# Minibinder design against a Flavobacteriaceae plasmid mobilization protein

The target is a plasmid mobilization protein from Flavobacteriaceae.

Target sequence: MKYSKEQRKLIAKKAIEEKNVAKTSAEYGLNQSTVYRYIEKLSNNDNRKNHLSISFTDKEYEKLVSKAKDLGYEKNYAYYIRKMLFDKDRIMVNPKVLIDELYLLRAELNKIGSNLNQVANYTNLLTKNNIVENSHTKELKDIQLNFEIKVNELKNAIDKTLEKV

Starting binder: MSSSFDLFSEELSEARRELAEAFRKYVELFLEGPFPSLSPEMRREAESVLERLERYKEDENATLSELVRLIKDFLAAANRDDARQARQ

Predicted complex (target, then binder):
């Protein structure tokens, strides 16, 4: 290899700092693709360097999968494990906390639905006073109806999520 | 504690995106529609909300609670503006 591991990191840092891969490539006698690879490896290396292999019984594995799925970490078990071990503010977020947050959001969506109905009077007033032509009245009503439908669809999605908890 | 439940459910994530788009079209109704009596204050609010909504769509850390807050604040402003004009 032409450059050491530490030299490659310095080359990548310089290219990023100067925002000029072409100049850095020429300065160090490298193809630009090689410098882009150094930049990519720098990001990955700075994230995680230590590996641990862990074995589970079938019962332990099924429990891990079930817990990860319940919290939305399915297929990213390493991330889930790290969150459980090192994210002090998240410990221990149990289903009750998540359920309470979902109920709060659902209550806010109910208030939005109520407020939306009240704003509808503005559109009706414009129509009554012949300020808005009939063709525009249909477009206004369609947009308002679609917005109301999407609010209700989000409420339904929250309800479905609550049933799975 | 973050309201990131849409990251855990594909159904919630899709519903959130659809609501944001429907809300954008609703706010544009206040700006682009044939409303001759929209107050200057309400016009500024609608323009501000559209800018915040664009930032919301590009923010990878944006939450469902932030979208709900934007919608609530806009509808409250629109209701105050409606009430003012209706009393005339």
């Amino acid at each position: 290899m032409k450059y050491s591991k530490e030299q490659r990191k310095l080359i990548a840092k310089k290219a990023i700092e100067e925002k000029n891969v072409a100049k850095t490539s020429a300065e160090y006698g490298l193809n630009q693709s090689t410098v882009y690879r150094y930049i990519e490896k720098l990001s990955n290396n700075d994230n995680r360097k230590n590996h641990l292999s862990i074995s589970f019984t079938d019962k332990e594995y099924e429990k891990l999968v079930s817990k990860a799925k319940d919290l939305g970490y399915e297929k990213n078990y390493a991330y889930y494990i790290r969150k459980m071990l090192f994210d002090k503010d998240r410990i221990m977020v149990n289903p009750k906390v998540l359920i309470d947050e979902l109920y709060l959001l659902r209550a806010e969506l109910n208030k939005i639905g109520s407020n939306l109905n009240q704003v509808a009077n503005y559109t009706n007033l414009l129509t009554k006073n012949n300020i808005v032509e009939n063709s525009h009245t249909k477009e206004l009503k369609d947009i308002q109806l679609n917005f109301e439908i999407k609010v209700n669809e989000l409420k339904n999605a929250i309800d479905k999520t609550l049933e799975k908890v | 504690m973050s309201s990131s439940f849409d990251l855990f459910s594909e159904e919630l994530s899709e519903a959130r995106r659809e609501l944001a788009e429907a809300f954008r079209k609703y706010v544009e109704l206040f700006l682009e529609g044939p409303f001759p009596s929209l107050s200057p204050e309400m016009r500024r609010e609608a323009e501000s909300v559209l800018e915040r909504l664009e930032r919301y769509k590009e923010d990878e850390n944006a939450t469902l609670s932030e979208l709900v807050r934007l919608i609530k604040d806009f509808l409250a402003a629109a209701n105050r503006d409606d009430a003012r004009q209706a009393r005339q």

Nothing here was measured: all structures and effects on binding are computed predictions.

## The binder's loop and flanking helices

The first candidate has arginine in place of both Pro34, a loop residue against the target's Val132 and His136, and Ala83, which has no steady contact in helix 3. The mutations produce a predicted gain in binding and are carried forward. Neither arginine holds a steady contact in this model, so the contacts do not explain the gain.

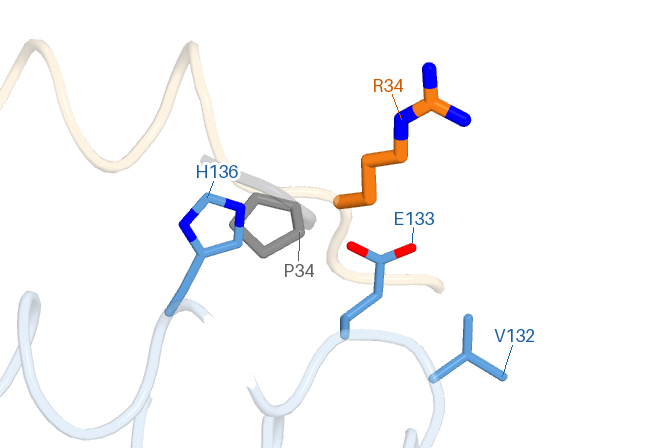
Arginine in place of Pro34 near target Val132, Glu133 and His136, with the old side chain gray, the new one orange and target residues blue. Here and below, any dashes link polar atoms that lie close in one sampled model; the discussion ignores those that don't recur across predictions.

Next come leucine in place of Ser9, which grazes target Thr161, leucine in place of Val68, which rests on target Leu105 and Glu108, and tyrosine in place of Lys72, which touches target Ile112 and forms a salt bridge with Glu108. The modelled complex is likely far looser than with the best design so far. No reliable pose emerges; larger side chains at 68 and 72 may crowd helix 3 against the target.

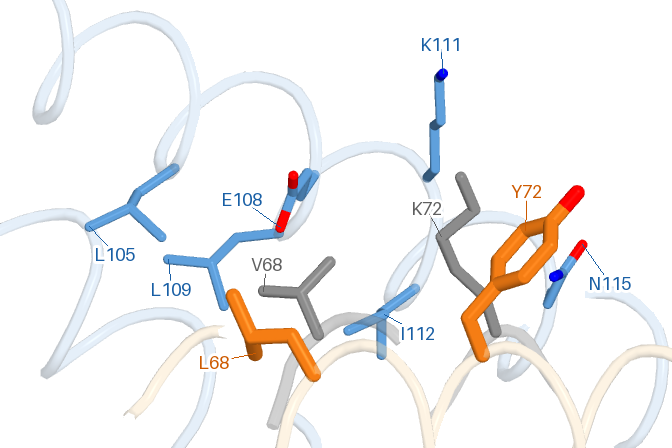
Leucine in place of Val68 and tyrosine in place of Lys72, near target Leu105, Glu108 and Ile112.

Glutamine in place of Ala22, which sits against target Phe147 and Lys150, is paired with tryptophan in place of Asp82, which touches target Tyr122. With these in place, the binder is predicted to underperform the best design so far by a wide margin. The new residues also reach target Asn146 and Val119, respectively, but the pose shifts and binder Leu75 leaves target Ile112. Added bulk at either site may displace the helices.

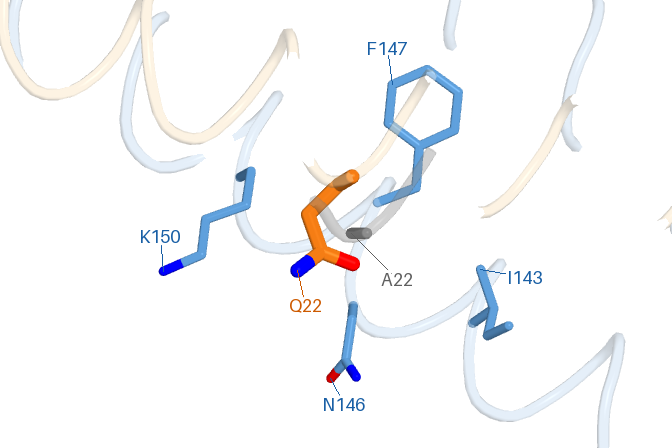
Glutamine in place of Ala22, near target Asn146, Phe147 and Lys150.

## Helix 1 and the core

This candidate has tyrosine in place of Phe5, which skims target Val93, and serine in place of Glu11, which lies lightly against target Ala157 and Lys160. In the model, the pair renders the binder much less sticky toward the target. Tyr5 meets target Leu98 and hydrogen-bonds to Glu101, while Ser11 only brushes Ala157. Removing an acid near Lys160 may hurt, but the contacts leave so large a loss unexplained.

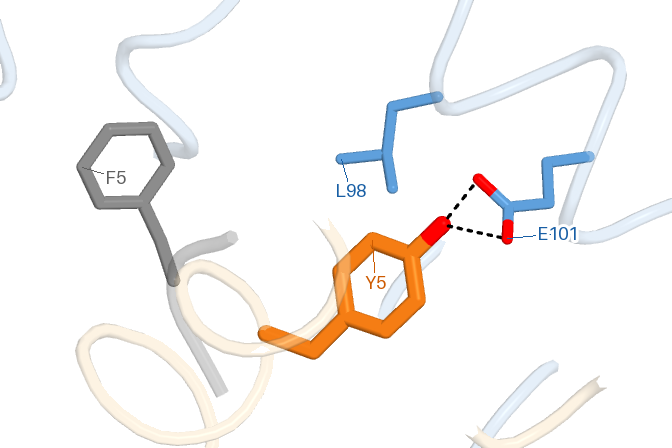
Tyrosine in place of Phe5 near target Leu98 and Glu101, with the old binder laid onto the new pose.

Tyrosine in place of Phe5 returns, now with tyrosine in place of Phe23, which contacts target Phe147. These mutations greatly impair predicted binding. Tyr5 touches target Val93 and Leu98, Tyr23 adds target Leu116, and binder Lys72 loses its packing against target Glu108. Hydroxyls may be costly in these greasy surroundings. Tyr5 is common to both losses, though never tested alone.

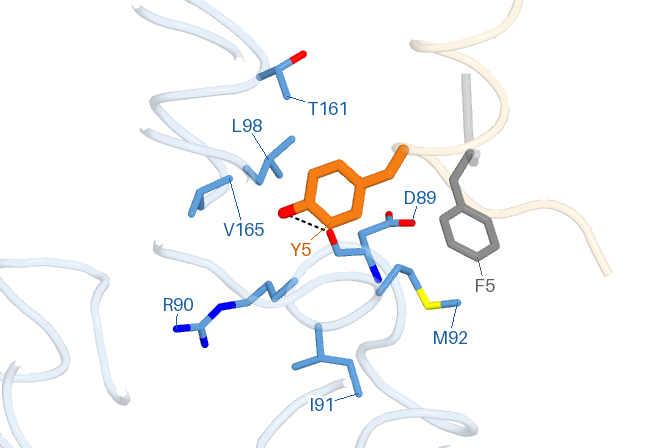
Tyrosine in place of Phe5, near target Ile91, Met92 and Leu98.

Three leucines change next: arginine in place of Leu12, which touches target Ala157 and Ile158; arginine in place of Leu19, which touches target Phe147, Lys150 and Val151; and isoleucine in place of Leu75, which spans target Ile112, Asn115, Leu116 and Val119. The variant is predicted to be a far worse binder than the best design so far. The model cannot place it reliably, plausibly because the arginines force charge into a hydrophobic seam.

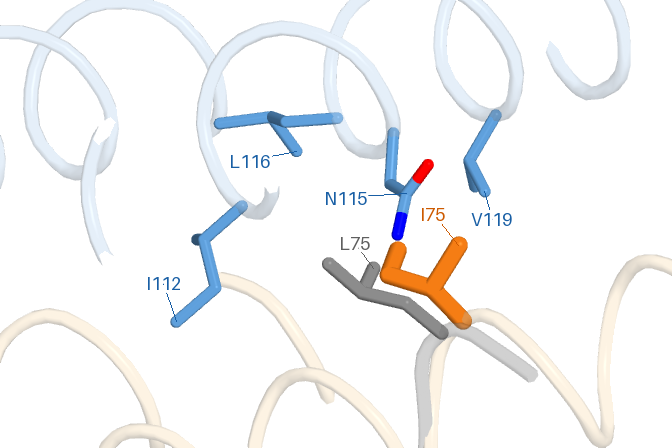
Isoleucine in place of Leu75 near target Ile112, Asn115, Leu116 and Val119, with the variant laid onto the earlier design's pose.

## Helix 3 and the aromatic contacts

The next candidate has asparagine in place of Lys72, the salt-bridge partner of target Glu108, and leucine in place of both Asp82, beside target Tyr122, and Ala86, which has no steady contact. Together they produce a predicted gain in binding, and all are carried forward. The pose shifts, and Asn72 hydrogen-bonds to target Glu108, Asn115 and nearby backbone. Leu82 covers target Val119 and Tyr122, Leu86 covers target Tyr122, Leu125 and Leu126, and binder Asn79 and Arg83 also settle against Tyr122. Burying this hydrophobic patch is a likely benefit, though no mutation is isolated.

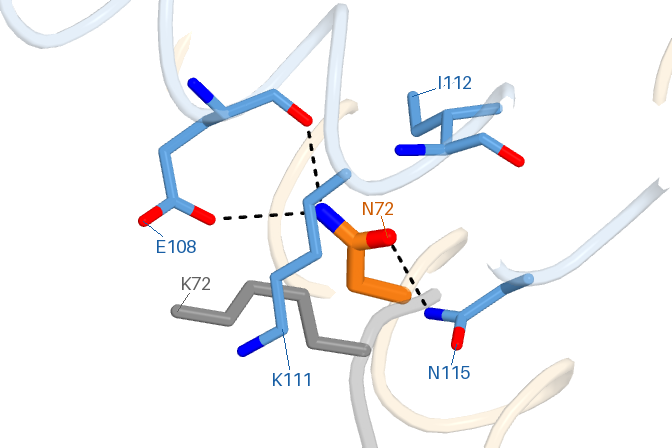
Asparagine in place of Lys72, near target Glu108, Lys111, Ile112 and Asn115.

Glutamine in place of Tyr26, which spans target Leu116, Leu140, Ile143, Gln144 and Phe147, comes with glutamate in place of Arg83 and valine in place of Leu86, both at the target's Tyr122 patch. The modelled complex is likely no different in strength from that of the best design so far, which stays. Glu83 and Val86 keep their partners, but Gln26 makes only glancing contacts. Why losing the ring costs so little is unclear.

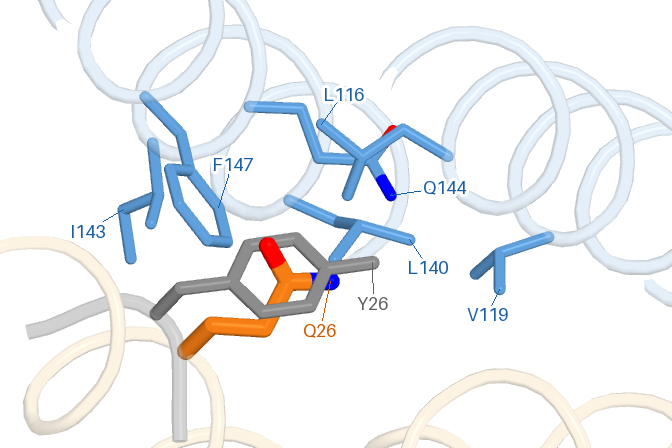
Glutamine in place of Tyr26, near target Leu116, Leu140, Ile143 and Phe147.

Tyrosine is then tried in place of both Glu11, which now touches target Ala157 and forms a salt bridge with Lys160, and Val68, against target Leu105 and Glu108. With both in place, the binder is predicted to fall far short of the best design so far. Tyr68 also reaches target Leu109, Ile112 and Leu154, but the salt bridge disappears and binder Leu12, Leu19 and Ala22 lose contacts. The ring at 68 may wedge helix 1 away.

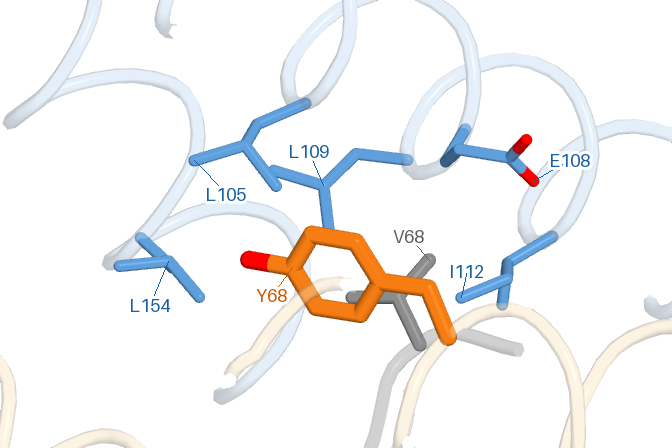
Tyrosine in place of Val68, near target Leu105, Leu109, Ile112 and Leu154.

Another candidate has aspartate in place of Glu10, which has no steady contact, glycine in place of Ala22, against target Phe147 and Lys150, and alanine in place of Arg83, against target Tyr122. These leave the modelled binder about as sticky as before and are not kept. Ala83 still touches Tyr122, while Gly22 only grazes Phe147, which binder Tyr26 lets go. Position 22 seems to tolerate shrinking.

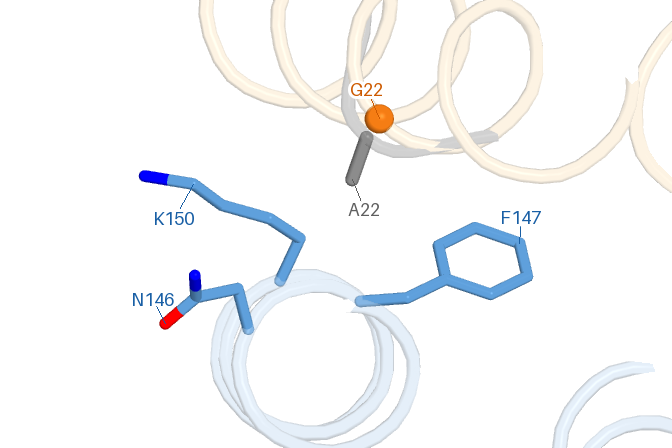
Glycine in place of Ala22, near target Asn146, Phe147 and Lys150.

Arginine in place of Ala15, which touches target Leu154, is combined with leucine in place of Ala78, which just reaches target Val119. The pair improves predicted binding and is carried forward. Arg15 lies along target Glu153 and Leu154, Leu78 rests firmly on Val119, and binder Phe30 gains target Leu140. Both longer side chains probably fill spare room, and arginine may suit the acidic Glu153, although no salt bridge is seen.

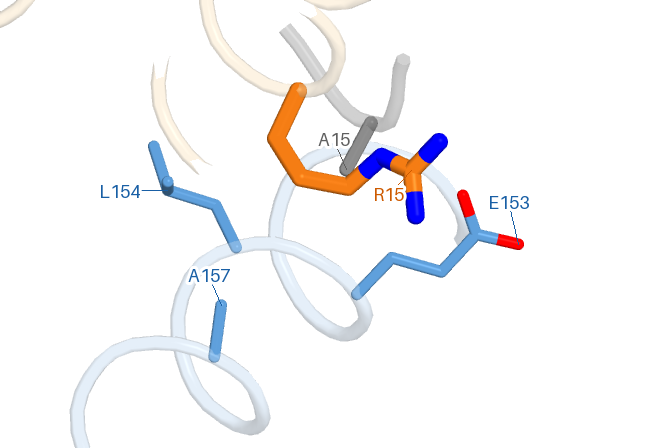
Arginine in place of Ala15, near target Glu153, Leu154 and Ala157.

## Polar contacts and the edges of the interface

This candidate has glutamate in place of Asp6, which brushes target Leu71, methionine in place of Asn72, which hydrogen-bonds around target Glu108 and Asn115, and alanine in place of Arg83, against target Tyr122. It is predicted to be about as good a binder as the best design so far, which stays. Glu6 has no steady partner, Ala83 keeps Tyr122, and Met72 retains only packing against target Lys111 and Ile112. The hydrogen bonds of Asn72 therefore look dispensable.

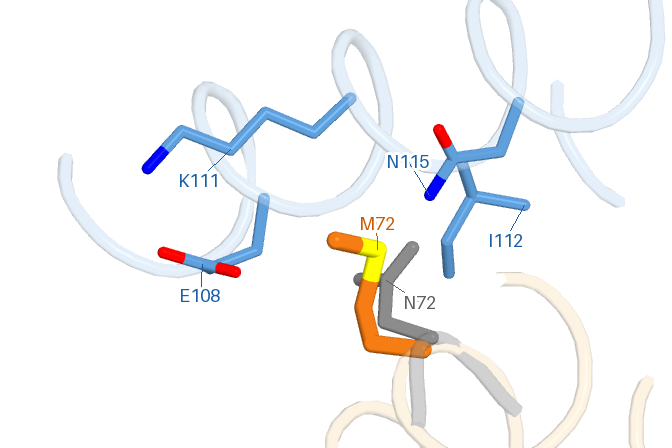
Methionine in place of Asn72, near target Glu108, Lys111, Ile112 and Asn115.

By now binder Arg34 touches target His136 and forms a salt bridge with Glu139. Glutamine in place of Arg34, with valine in place of Leu86 at target Tyr122, Leu125 and Leu126, produces no net change in predicted binding, and neither is kept. Gln34 retains only a backbone hydrogen bond to His136, so the salt bridge probably adds little. Val86 covers the same residues as leucine.

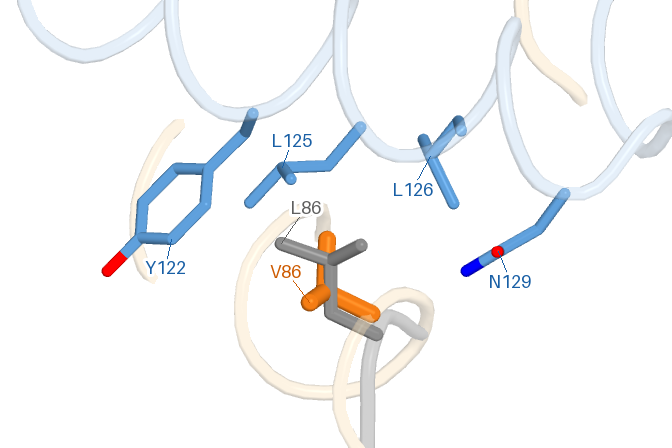
Valine in place of Leu86, near target Tyr122, Leu125 and Leu126.

Three helix 1 rings change together: histidine in place of Phe23, against target Phe147; phenylalanine in place of Tyr26, which stretches from target Leu116 to Leu140 and Phe147; and tryptophan in place of Phe30, against Leu140. The modelled complex is likely looser than with the best design so far. His23 and Trp30 keep their partners, while Phe26 loses Leu140. Since glutamine was tolerated at 26, polarity at 23 or bulk at 30 seems the likelier cause.

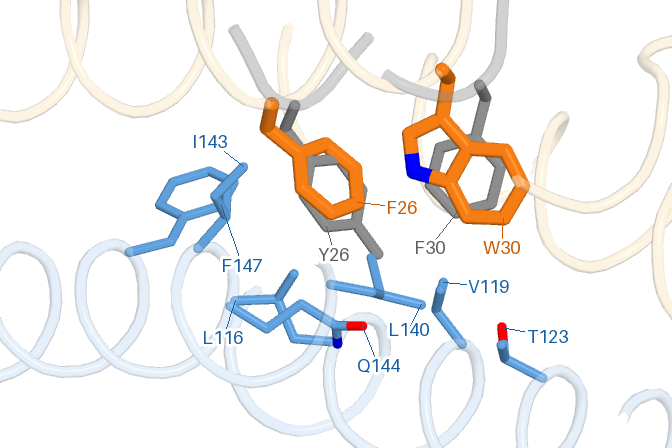
Phenylalanine in place of Tyr26 and tryptophan in place of Phe30, near target Leu116, Leu140, Ile143 and Phe147.

Threonine in place of Leu75, which contacts target Ile112, Asn115 and Leu116, accompanies histidine in place of Ala76, which skims Asn115. With these in place, the binder is predicted to match the best design so far, which stays. His76 remains marginal. Thr75 gives up the hydrophobic contacts but hydrogen-bonds to Asn115, which may compensate.

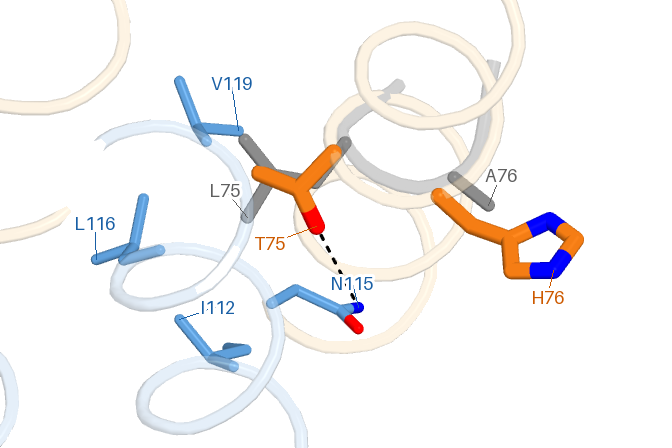
Threonine in place of Leu75 and histidine in place of Ala76, near target Ile112, Asn115 and Leu116.

Valine in place of Phe8, which covers target Ala157 and Thr161, is paired with tyrosine in place of Leu86, at target Tyr122, Leu125 and Leu126. They render the modelled binder no more or less sticky and are set aside. Val8 only grazes Thr161 and Tyr86 keeps just Leu125, suggesting that both ends of the interface are forgiving.

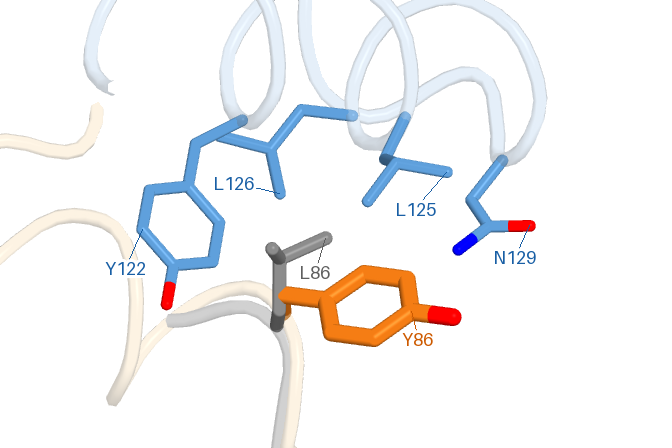
Tyrosine in place of Leu86, near target Tyr122, Leu125 and Leu126.

Glutamate in place of Lys25, which brushes target Ile143, comes with glutamate in place of Arg34, at target His136 and Glu139, and threonine in place of Arg83, against target Tyr122. They have essentially no effect on predicted binding and are not kept. All three make only light contact and the bridge to Glu139 is lost, so charge at these positions appears to matter little.

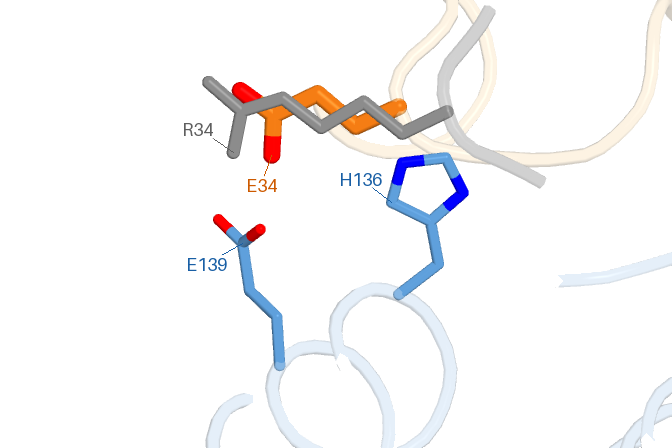
Glutamate in place of Arg34, near target His136 and Glu139.

## The whole interface

The overall best design carries Arg15, Arg34, Asn72, Leu78, Leu82, Arg83 and Leu86. It is predicted to bind far better than the starting binder, with a confidently modelled interface.

Final binder: MSSSFDLFSEELSERRRELAEAFRKYVELFLEGRFPSLSPEMRREAESVLERLERYKEDENATLSELVRLINDFLAALNRDLRRQLRQ

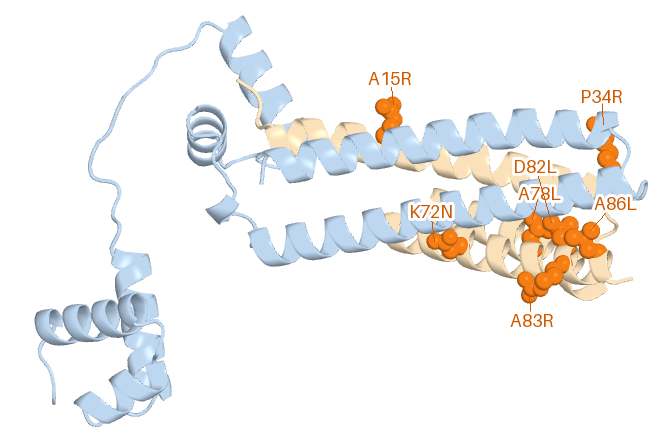
The final complex, with the target pale blue, the binder pale orange and side chains that differ from the start as orange spheres.

The predictions favor a largely hydrophobic face fitted along two target helices. On one, binder Leu12, Leu19 and Phe23 meet the stretch from target Phe147 to Ala157, with a small residue at 22, Arg15 by target Glu153 and Glu11 paired with target Lys160. On the other, compact Val68 sits by target Glu108 and Leu109, and aliphatic residues at binder 78, 82 and 86 cover the patch from target Val119 to Leu126.

There is latitude at binder positions 34 and 83, and with Gln26, Met72, Thr75 or Val86. The predictions disfavor candidates with arginine at 12 and 19, polar rings at 5 or 23, larger residues at 22 or 68, or loss of Glu11. Each of these came with other mutations, so the individual blame is inferred. Extra contacts appear to be of little use when they disturb the seating of the binder's helices.